User: The target is a PEGA domain-containing protein from Massilia arenosa, possibly just one domain of it: MSKGSGNAVAKSASKPVAKTGRVSLAVLPWGSVTVDGASKGVTPPLKTLNLAPGRHEIKITNPAYAPYTATVTVDEGKTVTVARNFAAPN

The starting binder is an antibody Fv: VH: QVQLVQSGAEVKKPGSSVKVSCKSSGGTFNTVAISWVRQAPGQGLDWMGGIRPRYNIKAYAQKFQGRVTISADIFSNTAYMELNSLTSEDTAVYFCAREAYLRDGYAMDVWGQGTTVTVSS VL: QSALTQPPAVSGTPGQRVTISCSGSDSNIGNNDVNWYQQFPGTAPKLLIYSDNKRPSVVPDRFSGSKSGTSASLAISGLQSEDEAEYYCAAGDSDLREWVFGGGTQLTVL

Predicted starting complex, target first:
């Protein structure tokens, strides 16, 4: 995917995966995942997403529970974990 | 123990539709996901889509988008897969499988016996 | 075709160790767990390995899995005639939002 325009390739993300960061999802029992308003599917089986460096809003929904939203900062070459156990008390 | 029992073999003509059922017994139906996977003769496994029955959350493989409908009836613990506009290339064994957690992992841990669908004139 | 690439066939003799490779990409094996399924002729697949390298309790410890980067491997030590079957690797694919399978590997025990 990421051919990137000249700008994106020149600044951060490049061929193939070296210019992104990762978001690791640790969600129980399961959740529908939206990143910056775009649906990314369901975790599980999704576990890790490659995202451009910068700020991202991660929304995780499960109809049995209140929605969960986290804002994370993704750094190139690093992994940030978004964890939510919906069944556990806060 | 969880079992998935599928409906019997079907012989269909090109252009028709088939609806395969997958009844779950001996376990939870509302807290798991059900996947559909097909296997053409002599070929590998091909994921078609799946459903989380309680909330009617569905996903479809791009290859089958528009031709497949997956549904479930939580009162009978039964999932369904309907494939439309059949061609001879749809001749295959169709499996349902339960997706569930296995401690700290997630997989299709229980499979139905398979339903053979033959498409011929 | 298959998002995950497996050799179409491997063989070994009883007592030997064989390995089955599975090659994918960052969107599947790189980011997500790898599962392995065993299928005997005329039967449904059965879960063999999950979460890259874990075994269900009913699976003998001579089956093991591993993963490095975007590649995974199933190893079978102490090969037995009843291990003759087709083996599939599988993973979620974050770009496709699908489960993807390898093309399958037929193991023959000579």

How does it sit?

Model: The structures and changes in binding here are all computed, not measured. Binder residues carry HC or LC, for heavy or light chain, and are numbered sequentially along each; unlabelled residues are the target's.

The HC loops cover the target's L28, P29, W30, P63 and A64. Both chains meet at its P44 and P45, and the LC makes mostly polar contacts with R22, S39, K47, T48 and N50.

User: The first trial is LC W99M, in CDR-L3, where the tryptophan rests on P45. True or false: this is predicted to cost binding.

Model: True, and the loss is large. No reliable binding arrangement emerges. Proline stacks well against aromatic faces, and a flexible methionine probably cannot replace that broad surface.

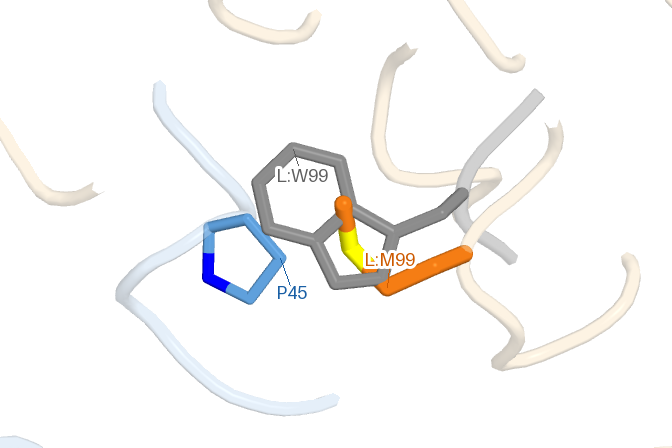
LC W99M beside P45, with the old side chain gray, the new one orange and the target's residues blue. Only one of the repeated predictions is pictured each time, with dashes for its possible hydrogen bonds; the text counts only contacts that most of the models share.

User: LC W99Y puts a different aromatic in place of that tryptophan on P45. Can it out-bind the running best, still the starting design?

Model: No, it is predicted to fall far short, again without a trustworthy pose. Aromatic character alone seems insufficient, so the size and shape of tryptophan's double ring may matter.

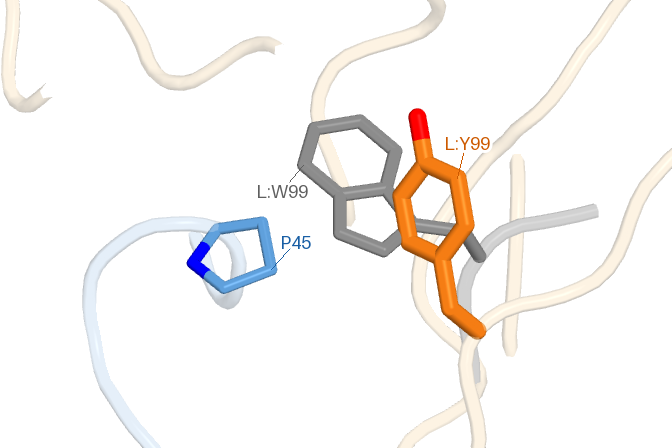
LC W99Y beside the target's P45.

User: HC I57, in CDR-H2, only grazes W30 and V42. Is predicted binding lower or higher after HC I57T?

Model: Much lower, and the binder's placement becomes uncertain. Such faint contacts do not explain so large a drop, though isoleucine may help support its own loop.

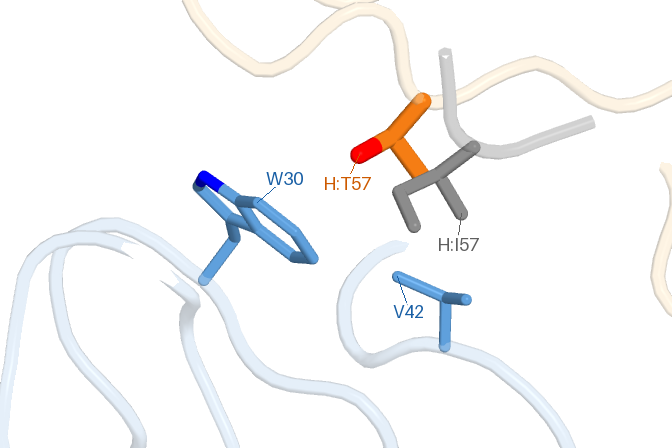
HC I57T with the target's W30 and V42.

User: LC S94, in CDR-L3, hydrogen-bonds to the backbone of T48. True or false: LC S94L would weaken predicted binding.

Model: True, severely, leaving no dependable pose. Leucine cannot make that hydrogen bond, and its extra bulk may be awkward so near the target's backbone.

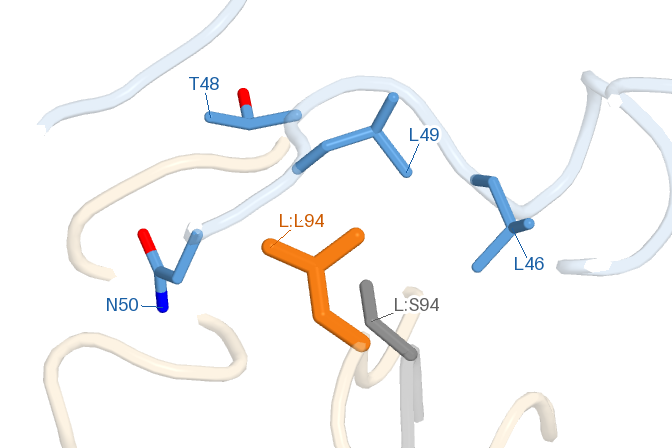
LC S94L with the target's L46, T48, L49 and N50.

User: LC N32, in CDR-L1, hydrogen-bonds to the backbone of K47. Can LC N32G beat the running best?

Model: No, its predicted binding is weaker. Glycine hardly reaches K47, and the binder shifts. HC Y106 trades P45 for P29 and HC I57 settles on W30, while HC R52 loses its bond to the P44 backbone. The asparagine probably helps hold the binder in register.

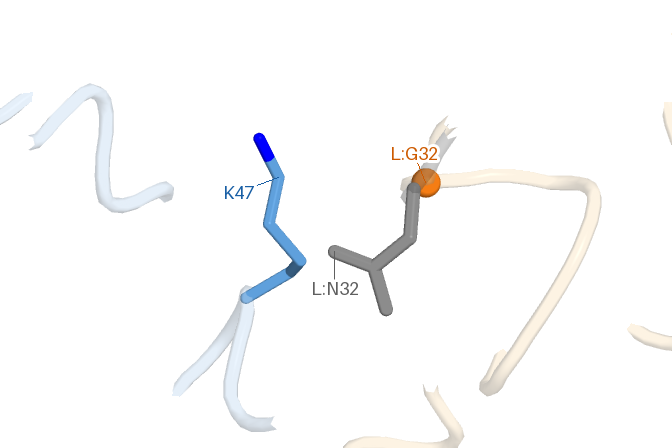
LC N32G near K47, with the earlier binder laid onto the new pose.

User: HC V32, in CDR-H1, has no consistent contact with the target. Does HC V32L lower or raise predicted binding?

Model: It raises it, making this the running best. Leucine reaches W30 and P44, its extra length apparently filling a nonpolar gap. HC I57 also packs against W30 and P63, and LC N32 against L46, although the salt bridge between LC D26 and R22 goes.

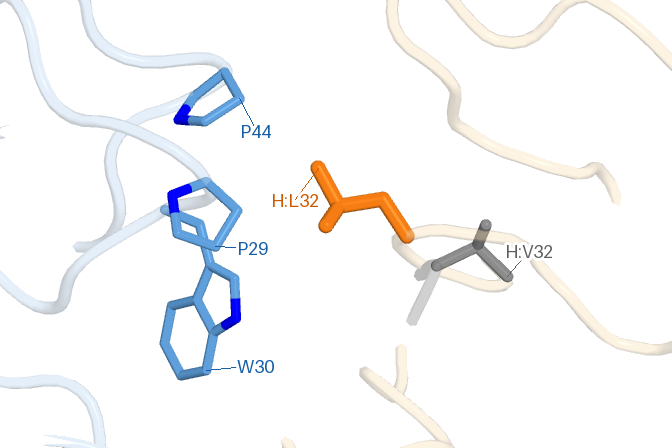
HC V32L with the target's P29, W30 and P44.

User: HC R52, in CDR-H2, lies against W30 and hydrogen-bonds to the P44 backbone. True or false: HC R52Q is expected to cost binding.

Model: True, by a wide margin, and no convincing complex forms. Glutamine can donate hydrogen bonds, but it is shorter and uncharged. Arginine probably suits this spot by reaching the backbone carbonyl while lying along the tryptophan ring.

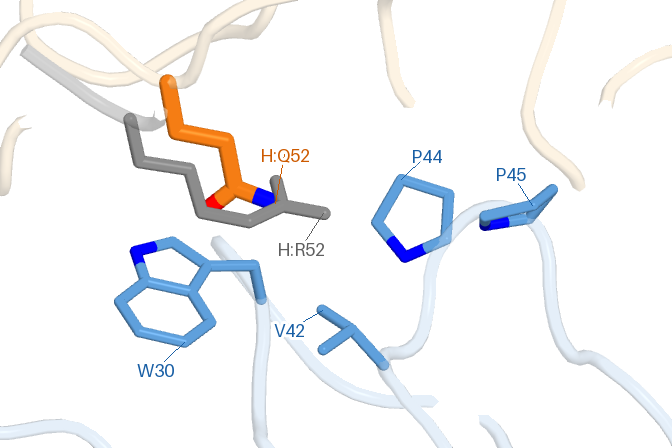
HC R52Q with the target's W30, V42, P44 and P45.

User: LC N32 now touches L46 as well as bonding to the K47 backbone. Can LC N32S outdo the running best?

Model: No, the prediction is weaker binding. Serine bonds to the backbone of P45 instead, and LC R97 loses contact with G41. Together with glycine, this suggests the position needs asparagine's reach to K47.

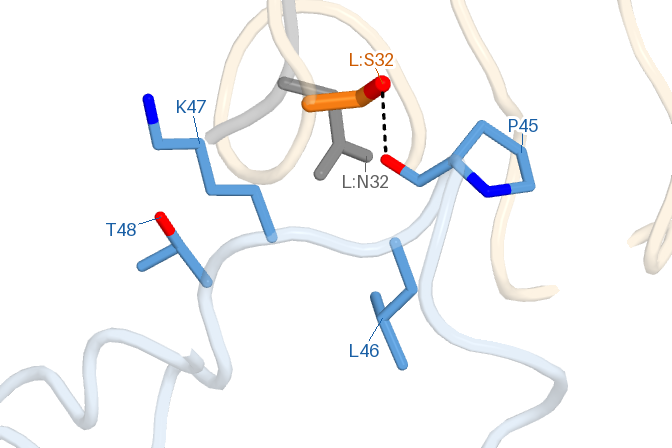
LC N32S with the target's P45, L46, K47 and T48.

User: HC Y101, in CDR-H3, packs against L28 and P44 and hydrogen-bonds to the backbones of V27 and P29. Is modelled binding lower or higher with HC Y101W?

Model: Higher, so it joins HC V32L in the running best. Tryptophan keeps the packing and the P29 bond. The V27 bond goes, as does LC N32's contact with L46, but the larger ring plausibly compensates by covering L28 and P44 more fully.

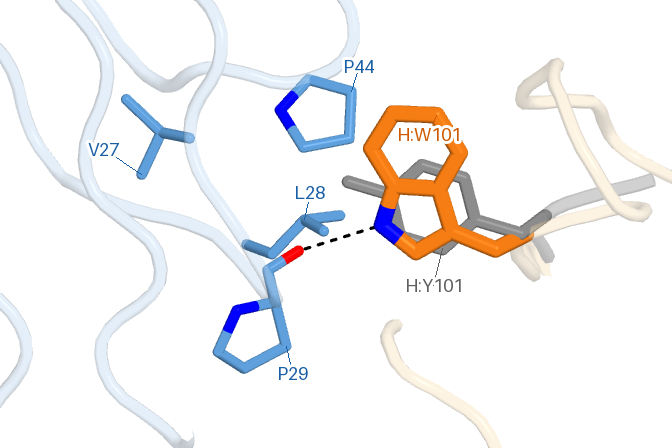
HC Y101W with the target's V27, L28, P29 and P44.

User: LC D33, in CDR-L1, sits against K47 and forms a salt bridge with it. True or false: LC D33Q would reduce predicted binding.

Model: True, greatly. Glutamine makes no lasting target contact, while HC Y106 leaves P45 and LC R97 no longer packs against S39. The negative charge facing the lysine appears to anchor this part of the interface.

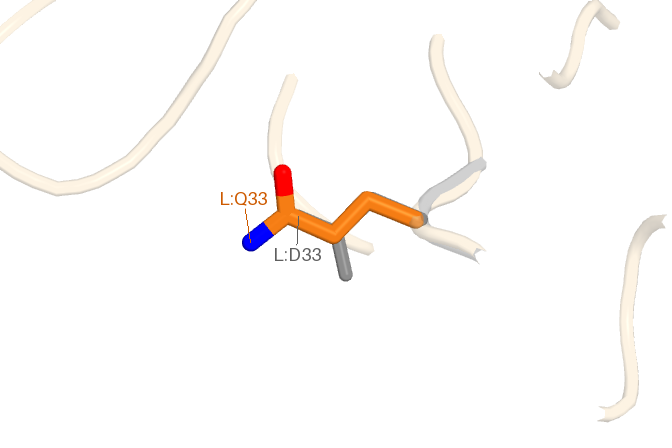
LC D33Q, with the earlier binder laid onto the new pose and no target residues drawn.

User: HC R52Y replaces the arginine that meets W30 and the P44 backbone. Can this variant out-bind the running best?

Model: No, it is predicted to be far weaker and finds no credible pose. Tyrosine could pack against tryptophan, but like glutamine it lacks arginine's long, charged side chain, which this site seems to need.

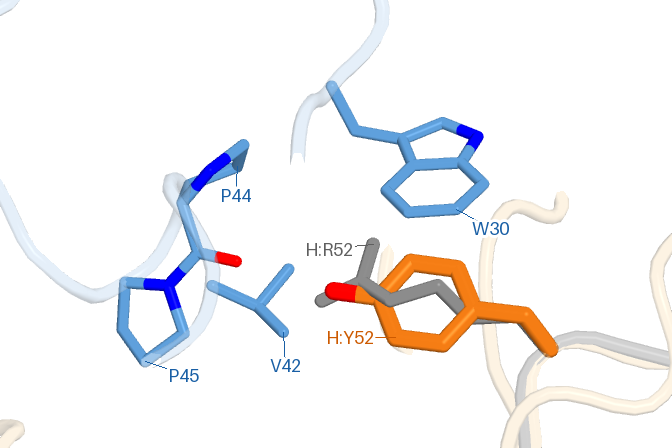
HC R52Y, laid onto the earlier design's pose, with W30, V42, P44 and P45.

User: HC Y55, in CDR-H2, covers W30, P63 and A64. Is expected binding lower or higher after HC Y55R?

Model: Lower. Arginine still touches P63 and A64 but loses W30. A flat ring probably bridges these nonpolar residues better than a flexible, charged chain.

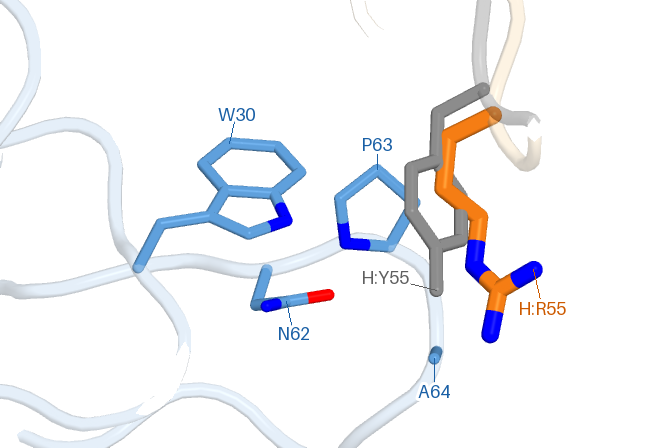
HC Y55R with the target's W30, N62, P63 and A64.

User: In the running best, HC L32 lies against P29 and W30. True or false: HC L32P is predicted to lose binding.

Model: True, it loses a great deal. Proline has no persistent target contact. Like the original valine it seems too short, and its constrained backbone may also distort CDR-H1, which would explain the size of the drop.

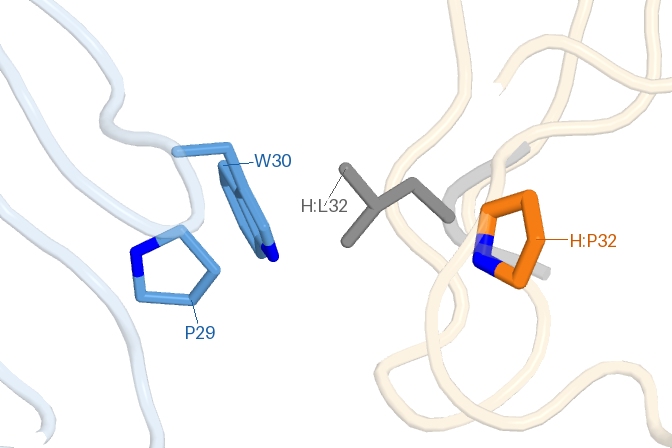
HC L32P with the target's P29 and W30.

User: LC G92, in CDR-L3, just brushes P45. Can LC G92K surpass the running best?

Model: No, they are predicted to tie, so glycine stays. Lysine packs against P45 and the pose shifts. There seems to be room for a side chain, but the new contact may be offset by the shift or by placing a charge near a nonpolar surface.

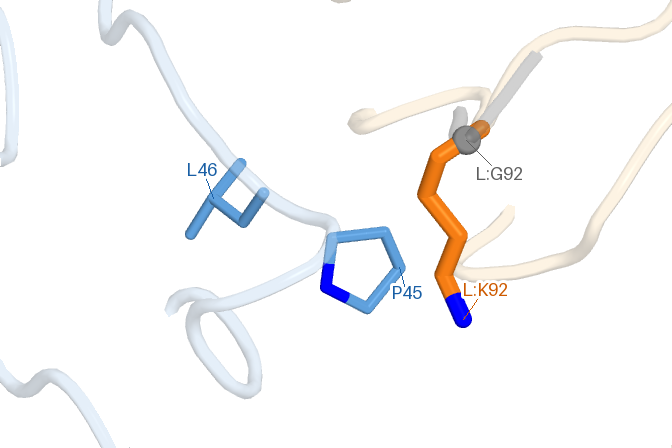
LC G92K with the target's P45 and L46.

User: LC S94 now makes only faint contact with K40, L46 and T48. Does predicted binding go down or up with LC S94Y?

Model: Down. Tyrosine packs against K40, L46 and L49 and bonds to the N50 backbone, and CDR-L1 gains contacts too. However, LC D33 no longer packs against K47, and LC R97 loses its bond to the S39 backbone. As with leucine, bulk here may unsettle the surrounding fit, so added contacts need not help.

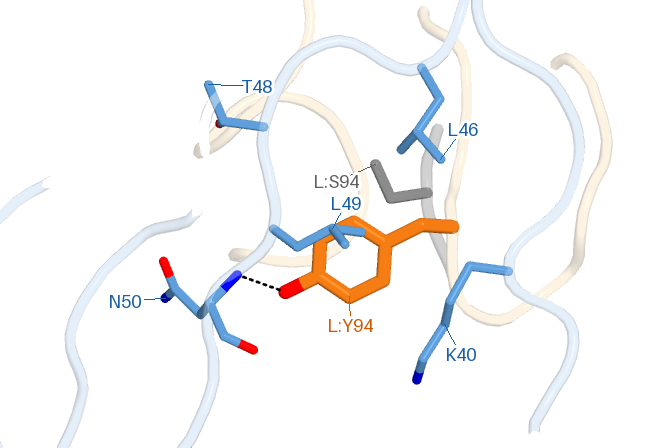
LC S94Y with the target's K40, L46, T48, L49 and N50.

User: HC Y106, in CDR-H3, rests on P44 and P45. True or false: HC Y106N would cost predicted binding.

Model: True, heavily, and the complex is no longer well defined. A small polar amide probably cannot replace an aromatic face across the adjacent prolines.

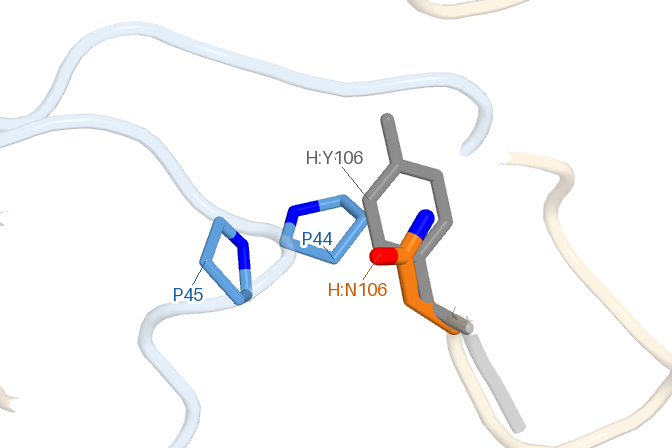
HC Y106N with the target's P44 and P45.

User: LC G92W replaces the glycine that skims P45. Can it out-bind the running best?

Model: Yes, the predicted gain is large, and it becomes the running best. Tryptophan packs against both P45 and L46, though LC R97 loses its packing against S39. Since lysine touched P45 without benefit, the gain likely comes from a broad, rigid, nonpolar face that also covers L46.

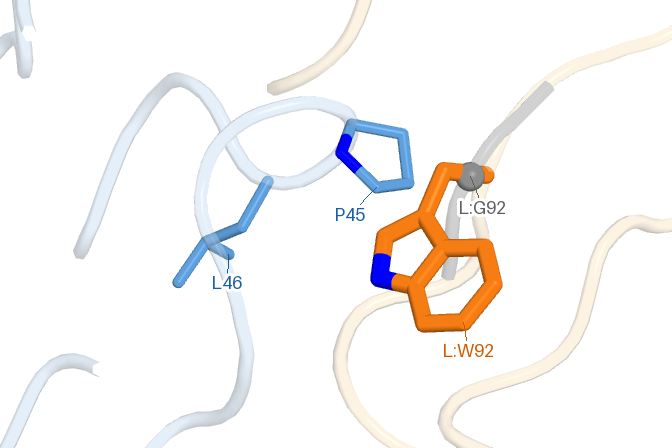
LC G92W with the target's P45 and L46.

User: LC N31, in CDR-L1, hydrogen-bonds to R22, packs against T48 and bonds to it through its own backbone. Is computed binding lower or higher after LC N31D?

Model: Neither; it is essentially the same, so asparagine stays. Aspartate forms a salt bridge with R22 and a hydrogen bond to N50. It stays against T48 but loses the backbone-to-backbone bond, so the gains and loss may cancel.

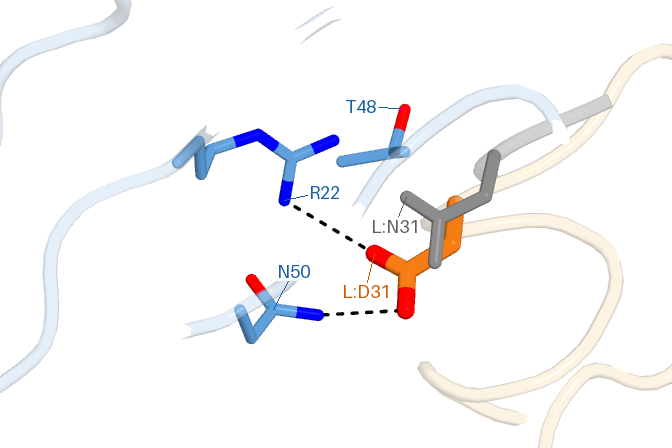
LC N31D with the target's R22, T48 and N50.

User: Which design is best overall?

Model: HC V32L + HC Y101W + LC G92W, which is predicted to bind far better than the start, with a confidently modelled interface: VH: QVQLVQSGAEVKKPGSSVKVSCKSSGGTFNTLAISWVRQAPGQGLDWMGGIRPRYNIKAYAQKFQGRVTISADIFSNTAYMELNSLTSEDTAVYFCAREAWLRDGYAMDVWGQGTTVTVSS VL: QSALTQPPAVSGTPGQRVTISCSGSDSNIGNNDVNWYQQFPGTAPKLLIYSDNKRPSVVPDRFSGSKSGTSASLAISGLQSEDEAEYYCAAWDSDLREWVFGGGTQLTVL

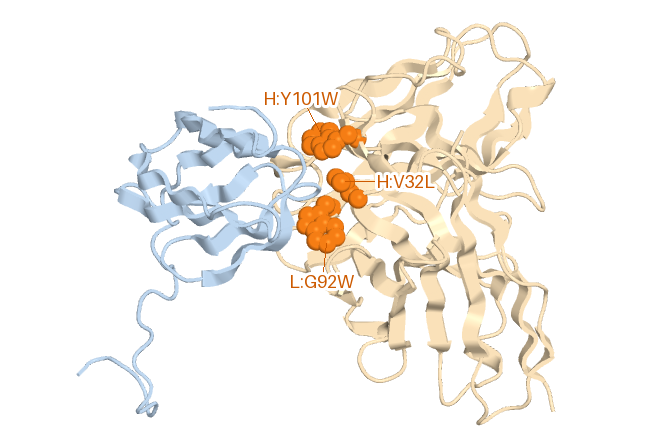
The whole final complex, with the target pale blue, the binder pale orange and the side chains that differ from the start as orange spheres.

User: What does this target want from a binder?

Model: The predictions favor broad nonpolar cover over its prolines and their neighbours. That means tryptophan at LC 92 for P45 and L46, tryptophan at LC 99 for P45, tyrosine at HC 106 for P44 and P45, and tryptophan at HC 101 for L28 and P44. Around W30, they favor leucine at HC 32, tyrosine at HC 55 and isoleucine at HC 57.

They also favor specific polar anchors: HC R52 reaching the P44 backbone, LC D33 pairing with K47, and LC N32 bonding to the K47 backbone. LC 31 accepts asparagine or aspartate, while LC 94 does best as a small serine.

They argue against shrinking the aromatics, neutralizing HC R52 or LC D33, shortening LC N32, putting proline at HC 32 or adding bulk at LC 94. Extra size is favored where it meets the target's nonpolar surface while leaving those anchors in place.